Side-chain changes in an antibody Fv against a Clostridium helix-turn-helix regulator

The target was a helix-turn-helix transcriptional regulator from Clostridium.

Target sequence: MVEFEYMIERGIHMTSVLGENIKKIRLERNFTIQQLSELANVGKATISQIENGNRRSLRSETVEKIACALNVTTDDLFSSKTDKEYIVSDLLETIDFILQDDEIAIDNIALNQNEKAQFRFAVELAIATIRNNRK

Starting Fv, with the heavy and light chains each numbered sequentially: VH: QVQLVQSGAEVKKPGASVKVSCKGSGYTFTEYWIHWVRQAPGQRLEWIGEIDFQSGGTKYNQKFKGRVTLTVDISASTAYMELSSLRSEDTAVYYCARQDVGDPDENGWIWGQGTLVTVSS VL: DVVMTQSPLSLPVTPGEPASISCRSSQSLLESSGEDELNWYLQKPGQSPQLLIYGVDLRDQGVPDRFSGSGSGTDFTLKISRVEAEDVGVYYCMQEGGDSSTFGQGTKVEIK

Computed backbone of the complex, before any changes:
Amino acid sequence: MVEFEYMIERGIHMTSVLGENIKKIRLERNFTIQQLSELANVGKATISQIENGNRRSLRSETVEKIACALNVTTDDLFSSKTDKEYIVSDLLETIDFILQDDEIAIDNIALNQNEKAQFRFAVELAIATIRNNRK
Amino acid sequence: QVQLVQSGAEVKKPGASVKVSCKGSGYTFTEYWIHWVRQAPGQRLEWIGEIDFQSGGTKYNQKFKGRVTLTVDISASTAYMELSSLRSEDTAVYYCARQDVGDPDENGWIWGQGTLVTVSS
Amino acid sequence: DVVMTQSPLSLPVTPGEPASISCRSSQSLLESSGEDELNWYLQKPGQSPQLLIYGVDLRDQGVPDRFSGSGSGTDFTLKISRVEAEDVGVYYCMQEGGDSSTFGQGTKVEIK
């Protein structure tokens, strides 16, 4: 709530979801702004401005070029990943979510039910150890 | 805050080369690019080229292609412009400018003080 | 190369009145970068240039809100809503898309 006003008072620009996602994915790909600019055929200044919050939107054609260069969909660039798709801040919940995948594998062999249970138990034991050490 | 300090004035003869330095302070040169711009006495601004610190990529005004070389020394926080085969028409003030410092609290372009290069026989 | 053409080249103004400067490109700036990357600079007498407007209509840090930019494609405008004595100098537009950047000829603004 007041965080936005505080950031403006200190001269901090509020970034857009689009700009945040472009920057995050660009860095995951180990691209500099120059490299993304060349790959997407989009000006360096444009990429810098959207990433830093100086510009909050881009033309749809520009978004498509950037998404293609980053090998993602335009929907991925507008997705808010901090709020809605990732309610799994708890470690066990994250592990349970991952184990729902029937294709999750070790050494290219998909885990069966018993192996999933064994893995989950090992994680629970590690968590118990961490909790105990915090005492 | 961020400052660009250029090397001092130079007097050169036609056919010589000049190398102007542009030293930055208050930041590192990662993910920024440096423009070089000149202005002959009483004339308009003329873009010479730009160099990206991270990639080393350059773009040059075709008018200067083959005569200008832009380089960067990251450890010294210094950009250089070398212009060869000087002519009297190259007499101008040469500016460096940094663009898009990645900090939204900074000005988008920070300019050096300019370096007068005089080419005379 | 994209040629930037400014008009007028000389603009005498009365303090307190509005001023408007036109900048036209020889081809659409959208073709080179997908966005209109058009900047405006002011060079006050005896000084280095300073950025006023970038990205057509975005004011740089510390630039008064009496300065505004507009336009797209090939036609761009810088407006000063109420000219002040400190606004004298030469105004340049510049495009920074594509393979090369180019300045306009400049518009000299002075108090009449």
């Amino acid at each position: 709530m007041v965080e936005f006003e505080y950031m403006i008072e200190r001269g901090i620009h509020m970034t857009s979801v689009l700009g945040e996602n472009i920057k995050k994915i660009r860095l995951e790909r180990n691209f500099t702004i120059q490299q993304l600019s060349e790959l997407a055929n989009v000006g360096k200044a444009t990429i810098s401005q959207i990433e830093n919050g100086n510009r909050r939107s881009l033309r749809s054609e520009t978004v498509e070029k950037i998404a293609c260069a980053l090998n993602v969909t335009t929907d991925d660039l507008f997705s808010s990943k901090t709020d809605k798709e990732y309610i799994v801040s708890d470690l066990l919940e994250t592990i349970d979510f991952i184990l729902q995948d029937d294709e999750i594998a070790i050494d290219n062999i998909a885990l069966n039910q018993n192996e999933k249970a064994q893995f989950r138990f090992a994680v629970e034991l590690a968590i118990a150890t961490i909790r105990n050490n915090r005492k | 805050q961020v400052q660009l300090v250029q090397s001092g004035a130079e007097v050169k003869k036609p056919g010589a080369s000049v190398k102007v330095s542009c030293k930055g302070s208050g930041y590192t040169f990662t993910e920024y690019w440096i423009h070089w711009v000149r202005q002959a006495p009483g004339q308009r601004l003329e873009w010479i080229g730009e160099i990206d610190f991270q990639s080393g990529g350059t773009k040059y005004n075709q008018k200067f292609k083959g005569r200008v070389t832009l380089t960067v020394d990251i450890s010294a926080s210094t950009a250089y412009m070398e212009l060869s085969s000087l002519r009297s028409e190259d007499t101008a003030v040469y500016y460096c400018a940094r663009q898009d410092v990645g900090d939204p609290d900074e000005n988008g372009w920070i300019w050096g003080q300019g370096t007068l290069v005089t080419v005379s026989s | 190369d994209v040629v930037m053409t400014q008009s007028p080249l000389s603009l005498p103004v009365t303090p307190g009145e509005p001023a408007s400067i036109s900048c036209r490109s020889s081809q659409s700036l959208l073709e080179s970068s997908g966005e209109d990357e058009l900047n405006w600079y002011l060079q006050k007498p005896g000084q280095s240039p300073q950025l006023l407007i970038y990205g057509v209509d975005l004011r740089d840090q510390g630039v008064p809100d009496r300065f505004s930019g507009s336009g797209s494609g090939t036609d761009f405008t810088l407006k000063i809503s109420r000219v002040e004595a400190e606004d004298v100098g030469v105004y340049y537009c510049m495009q920074e898309g594509g393979d090369s950047s180019t300045f306009g000829q400049g518009t000299k603004v002075e108090i009449k």

Everything I say here about structures and binding came from computational predictions, not measurements.

1. The first mutant changed E to T at light position 37, in CDR-L1, and was predicted to bind far more weakly than the running best, at this point the starting design. The glutamate had rested against target A45 and T46, hydrogen bonding to both the backbone and the side chain of T46. With threonine, the antibody could not be placed reliably on the target. Threonine is shorter and uncharged, so it probably could not reach or replace those bonds.

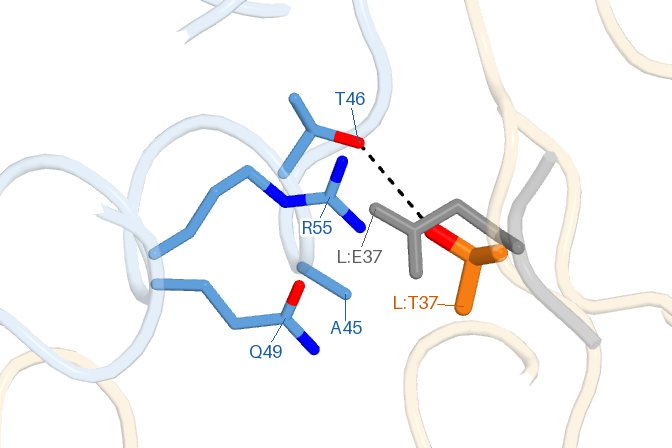
E to T at light position 37, with the old side chain in gray, the new one in orange, and target A45, T46, Q49 and R55 in blue. Dashes in these pictures mark polar contacts in a single prediction; the text goes by what most predictions agree on, which may be fewer bonds.

2. With G to H at light position 34 and Y to R at light position 54 in place, the modelled binder fell far short of the running best. Light G34, in CDR-L1, had hydrogen bonded through its backbone to target T62. Light Y54, a framework residue, had lain against target Q49 and N54 and hydrogen bonded to the latter. No dependable binding arrangement emerged. Histidine may have crowded the loop, or arginine may have suited its surroundings poorly, but I could not separate the two.

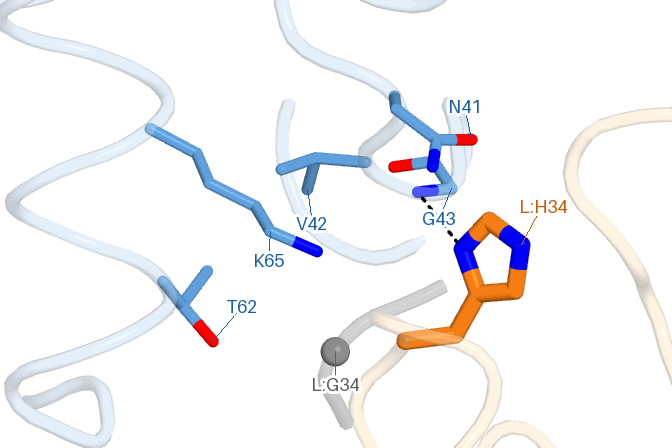
G to H at light position 34, near target N41, V42, G43, T62 and K65.

3. If I had to sum up the prediction for Y to K at light position 54 in a word, it'd be neutral. Lysine only grazed target Q49 and N54, giving up the tyrosine's packing and hydrogen bond. Meanwhile, heavy W33 gained contact with target I33, and light L58 with target Q49, which may have compensated. The aromatic ring seemed dispensable, though with nothing gained overall, the tyrosine stayed.

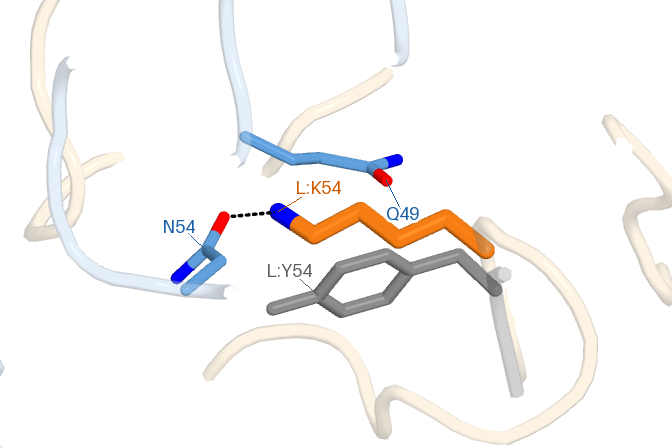
Y to K at light position 54, beside target Q49 and N54.

4. In the mutant with E to Y at light position 35, computed recognition of the target was far poorer than in the running best. This CDR-L1 glutamate had nestled among target T46, L58, R59 and T62. It had also formed a salt bridge with target R55 and hydrogen bonds to T62 and the backbone of R59. The mutant gave no trustworthy complex. My inference was that a bulky, neutral ring could not stand in for a carboxylate, which can pair with a charge and accept hydrogen bonds at once.

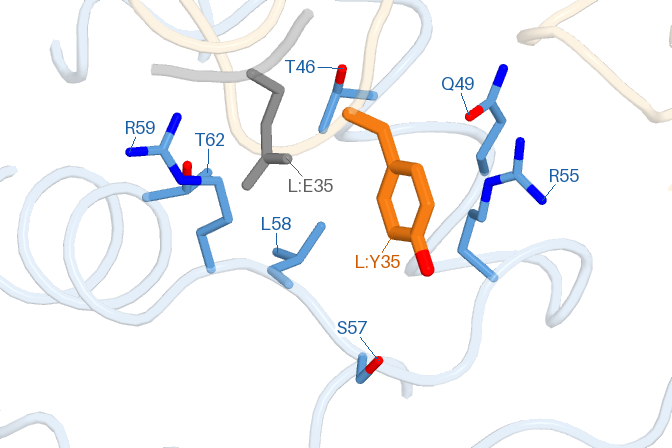
E to Y at light position 35, among target T46, R55, L58, R59 and T62.

5. When the binder carried E to D at heavy position 31 and S to E at heavy position 55, its predicted affinity fell. Heavy E31, in CDR-H1, had formed a salt bridge with target R26, whereas aspartate, one carbon shorter, kept no lasting contact. In CDR-H2, heavy S55 had only brushed target Q34, and its replacement hydrogen bonded to target T32. The new bond perhaps failed to repay the lost bridge, though neither change was tried alone.

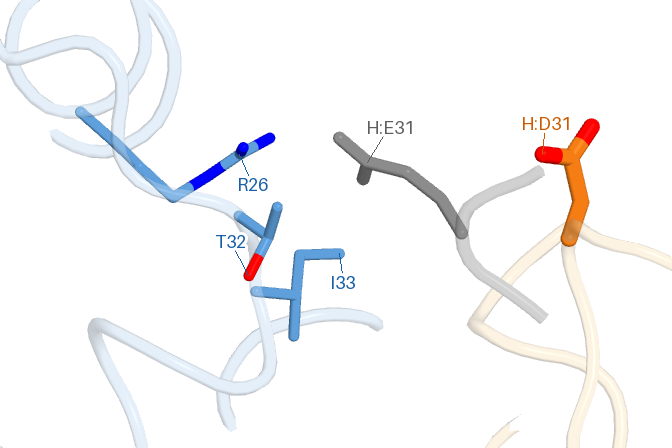
E to D at heavy position 31, with target R26, T32 and I33.

6. The mutant combining D to T at heavy position 100 with L to Y at light position 58 was expected to bind on par with the running best. At heavy position 100, in CDR-H3, either residue merely skimmed target S48. In CDR-L2, the leucine had leaned on target N54, while tyrosine leaned on target R55. Heavy S55 gained a hydrogen bond to target Q34, and light Y54 moved its bond to the backbone of target N54. These exchanges apparently evened out, and neither change was kept.

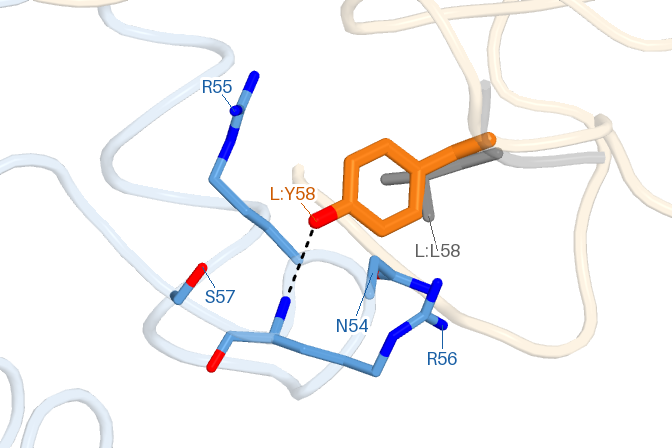
L to Y at light position 58, alongside target N54, R55, R56 and S57.

7. With E to W at heavy position 31 and P to L at heavy position 104, the binder was predicted to underperform the running best by a wide margin. The glutamate had paired with target R26, while the CDR-H3 proline had made only glancing contact with target H13 and N52. The mutant's placement was too uncertain to read new contacts. Trading a charge for a large ring could have hurt, as could freeing a loop that proline had stiffened.

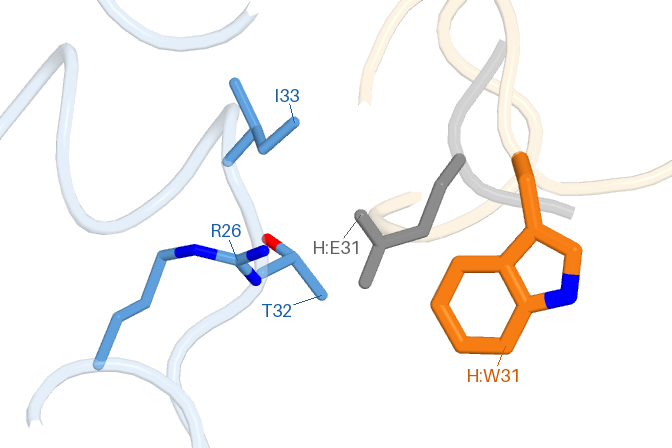
E to W at heavy position 31, superimposed on the earlier design's pose, with target R26, T32 and I33.

8. For D to Y at heavy position 100, my one-word summary of the computed result was neutral. Aspartate had hardly reached target S48, and tyrosine found no consistent partner. Its neighbor, heavy V101, picked up packing against target Q49 and N54 and a backbone hydrogen bond to target N52, without any net benefit. The side chain at position 100 seemed to contribute little directly, and the aspartate remained.

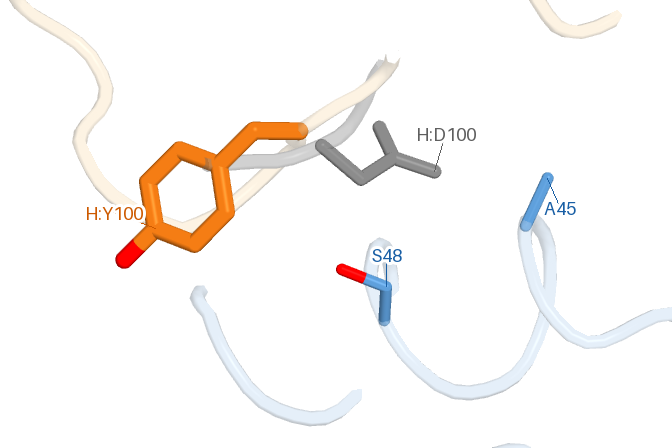
D to Y at heavy position 100, shown with target A45 and S48.

9. In the mutant with Y to N at light position 54, predicted recognition was about equal to that of the running best. Asparagine replaced the tyrosine's contacts with a hydrogen bond to target Q49. Light D57 gained a salt bridge to target R55, and heavy W33 and light L58 again met target I33 and Q49, respectively. As with lysine, small adjustments elsewhere may have absorbed the loss of the ring. The running best was unchanged.

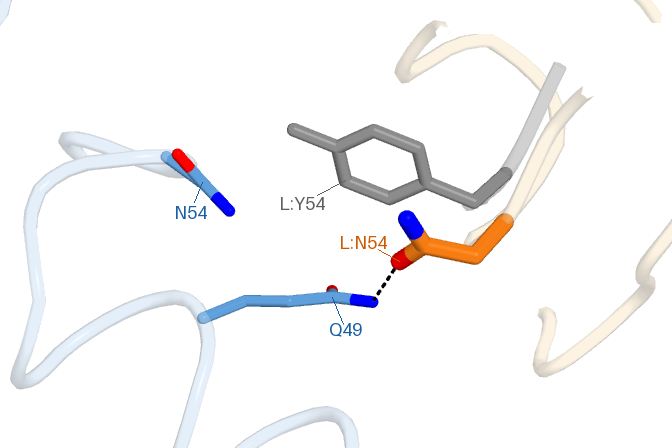
Y to N at light position 54, next to target Q49 and N54.

10. When the binder carried W to F at heavy position 33, its predicted affinity rose. Tryptophan, in CDR-H1, had rested against target K44. Phenylalanine preserved that contact and also settled against target Q34. The smaller ring plausibly fitted better along the hydrocarbon portions of those two side chains. Because this change came alone, I could credit it directly, and the mutant became the running best.

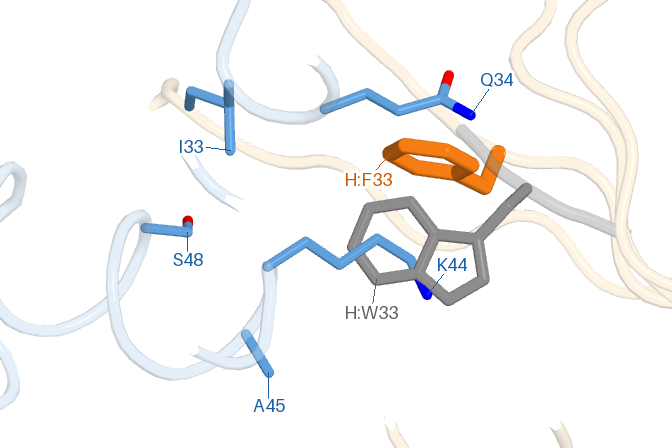
W to F at heavy position 33, with target I33, Q34, K44, A45 and S48.

11. The mutant with E to W at light position 35 and Q to K at light position 61 was expected to bind far more weakly than the running best. Light E35 had held its polar network with target R55, R59 and T62. Light Q61, in CDR-L2, had contacted target E9 and R10 and hydrogen bonded to the E9 backbone. No convincing complex was obtained. The earlier tyrosine result made another aromatic at position 35 my main suspect, although the lysine may have contributed.

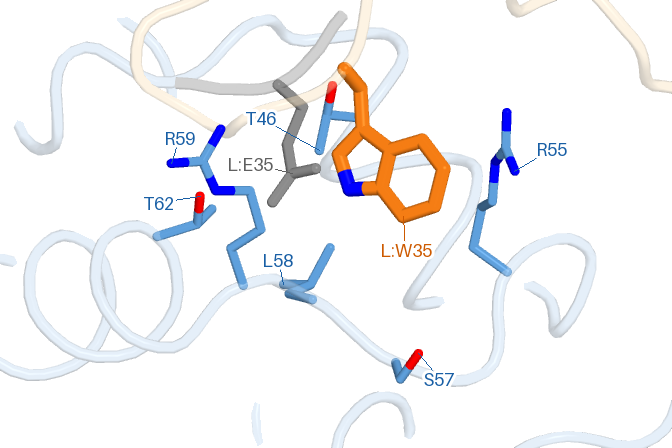
E to W at light position 35, among target T46, R55, L58, R59 and T62.

12. With E to Y at heavy position 50 and L to H at light position 58, the modelled binder lagged far behind the running best. Heavy E50, in CDR-H2, had formed a salt bridge with target K44, but tyrosine scarcely met K44 or Q34. Histidine only brushed target N54, where leucine had packed. Heavy P104 gained a backbone hydrogen bond to target N54, yet heavy E31 lost its contacts with target I33 and Q34, and light E37 its bond to target Q49. Removing the lysine's charged partner seemed the likeliest cause, though it was not isolated.

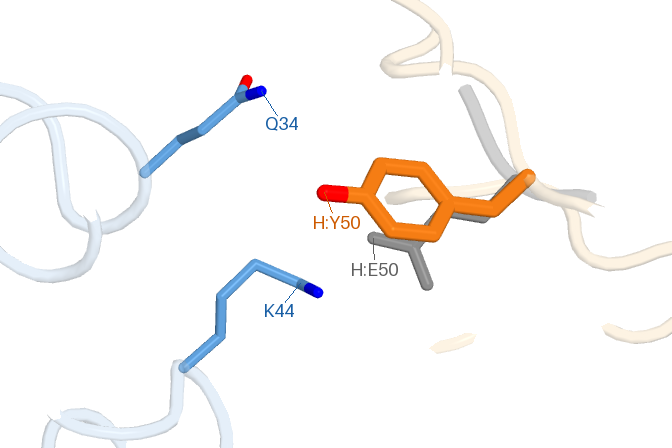
E to Y at heavy position 50, near target Q34 and K44.

13. Asked for one word on D to T at heavy position 103, I'd call the prediction neutral. Both residues sat at the fringe of target N52. Light E37 lost its hydrogen bond to target Q49 at no evident cost. Neither that bond nor this CDR-H3 charge looked essential, and the change was not carried forward.

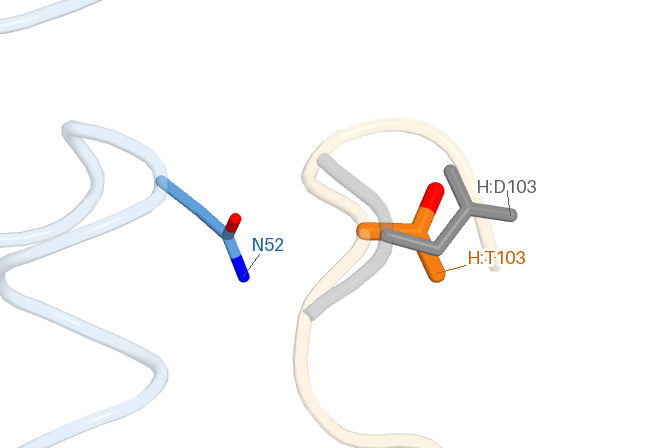
D to T at heavy position 103, beside target N52.

14. In the mutant with V to L at heavy position 101 and D to S at heavy position 105, computed recognition improved over the running best. Valine had touched target I33 and S48. The longer leucine also reached target K44, and its backbone hydrogen bonded to target S48 and N52. The aspartate had only grazed target R10, and serine had no stable contact. Heavy P104 gained a backbone bond to target N54, while light Y54 lost its bond to that residue, light L58 its packing there, and light E37 its bond to target Q49. Fuller hydrophobic packing was an attractive explanation, but removing a charge from CDR-H3 might also have helped. Both changes entered the running best.

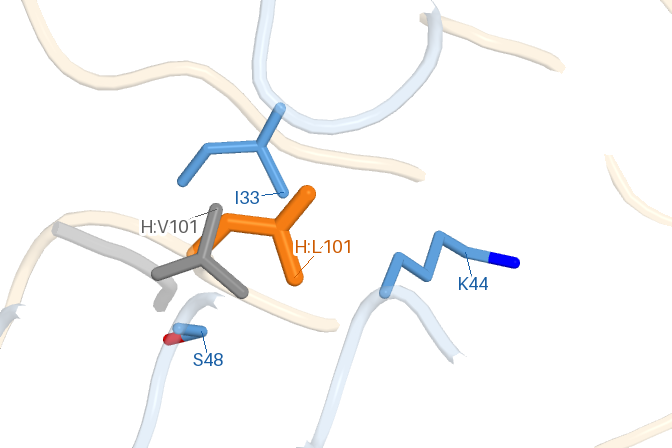
V to L at heavy position 101, with target I33, K44 and S48.

15. Once the binder carried G to A at light position 34 and G to L at light position 98, its expected affinity rose. Alanine kept the glycine's backbone hydrogen bond to target T62, added one to target R59, and tucked against target V42 and T62. In CDR-L3, where glycine had made no persistent contact, leucine lay against target N41 and V42. Light E37 gained a salt bridge to target R55, while light S33 lost a backbone bond to target G43. The new nonpolar groups probably filled unused space around target V42, though I could not divide the credit. Both joined the running best.

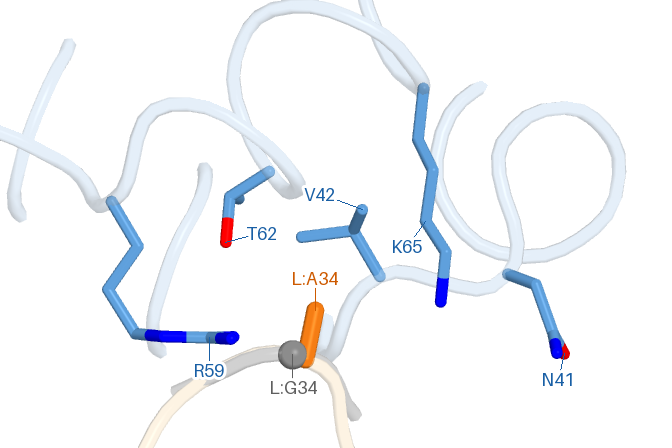
G to A at light position 34, near target N41, V42, R59, T62 and K65.

16. The mutant with G to P at heavy position 102 and P to G at heavy position 104 was predicted to bind more weakly than the running best. At 102, a backbone hydrogen bond to target S48 gave way to packing against target I33. At 104, proline had rested on target N52 and bonded through its backbone to target N54, while glycine hardly engaged either. Proline restricts the backbone and lacks an amide hydrogen, so moving it probably disturbed the CDR-H3 shape that supported those bonds.

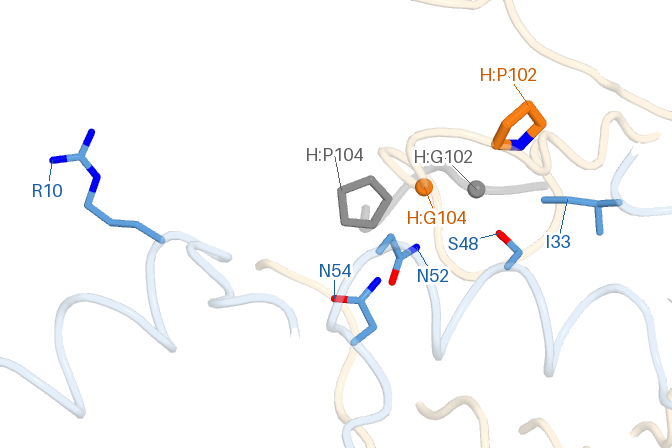
G to P at heavy position 102 and P to G at heavy position 104, with target R10, I33, S48, N52 and N54.

17. With E to M at light position 96 in place, the modelled binder underperformed the running best. This CDR-L3 glutamate had only skirted target K44 and A45, and methionine only skirted A45, so direct contacts explained little. Elsewhere, light E37 lost its packing on target T46 and its bridge to target R55, and heavy P104 lost its bond to target N54. Light E37 did gain contact with target G43, and light Y54 a bond to target N54, but heavy K59 drew close to the similarly charged target K44. The glutamate may have helped balance positive charge in that region.

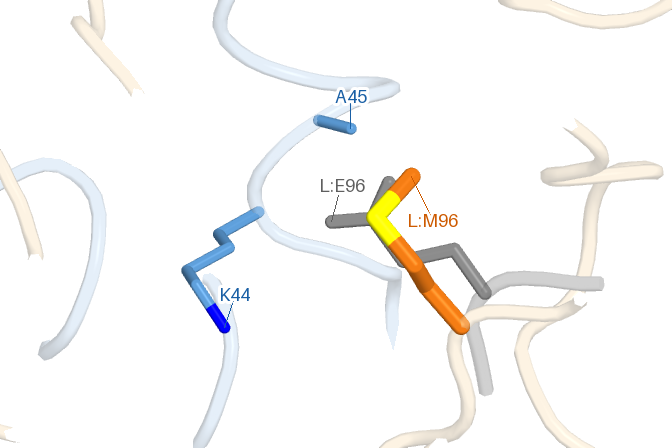
E to M at light position 96, beside target K44 and A45.

The best design overall was mutant 15, predicted to bind far better than the start, with a confidently modelled interface. Its heavy chain carried W to F at position 33, V to L at position 101 and D to S at position 105. Its light chain carried G to A at position 34 and G to L at position 98.

Final sequence: VH: QVQLVQSGAEVKKPGASVKVSCKGSGYTFTEYFIHWVRQAPGQRLEWIGEIDFQSGGTKYNQKFKGRVTLTVDISASTAYMELSSLRSEDTAVYYCARQDLGDPSENGWIWGQGTLVTVSS VL: DVVMTQSPLSLPVTPGEPASISCRSSQSLLESSAEDELNWYLQKPGQSPQLLIYGVDLRDQGVPDRFSGSGSGTDFTLKISRVEAEDVGVYYCMQEGLDSSTFGQGTKVEIK

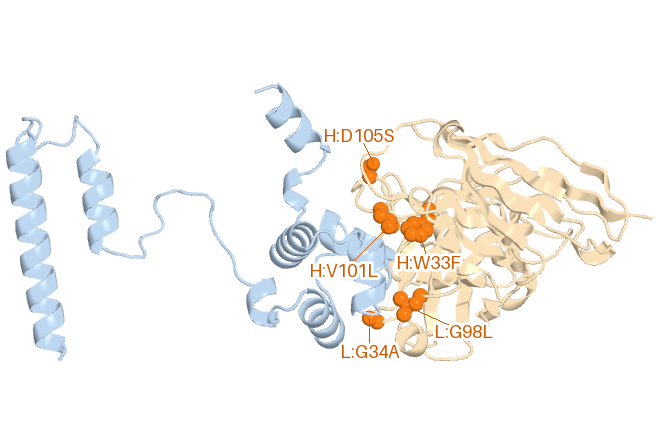
The whole final complex, with the target in pale blue, the binder in pale orange, and side chains that differ from the start as orange spheres.

So what did this target want from a binder? The predictions favored acidic side chains facing its basic and polar groups. Glutamates at light positions 35 and 37 engaged target R55 and hydrogen bonded around T46, R59 and T62, while glutamate at heavy position 50 paired with target K44. Glutamate also seemed preferable at heavy position 31, which ended up bonding to the backbone of target I33 and Q34, and at light position 96, despite its slight contact. Heavy K59 supplied the opposite charge for target E38.

Around those charges, the predictions favored nonpolar groups of suitable size. Phenylalanine at heavy position 33 was the clearest case. Leucine at heavy position 101, against target I33, K44 and S48, had support only from a paired change, as did alanine at light position 34 and leucine at light position 98, around target V42. The favored CDR-H3 retained heavy G102 and P104, with the loop's backbone and heavy N107 supplying hydrogen bonds along target S48, N52 and N54. Light position 54 and heavy positions 100 and 103 tolerated the replacements tried, without benefit.

The predictions argued against shortening and neutralizing light E37, putting aromatic rings in place of the interface glutamates, removing the charge at light position 96, and swapping the glycine and proline of CDR-H3.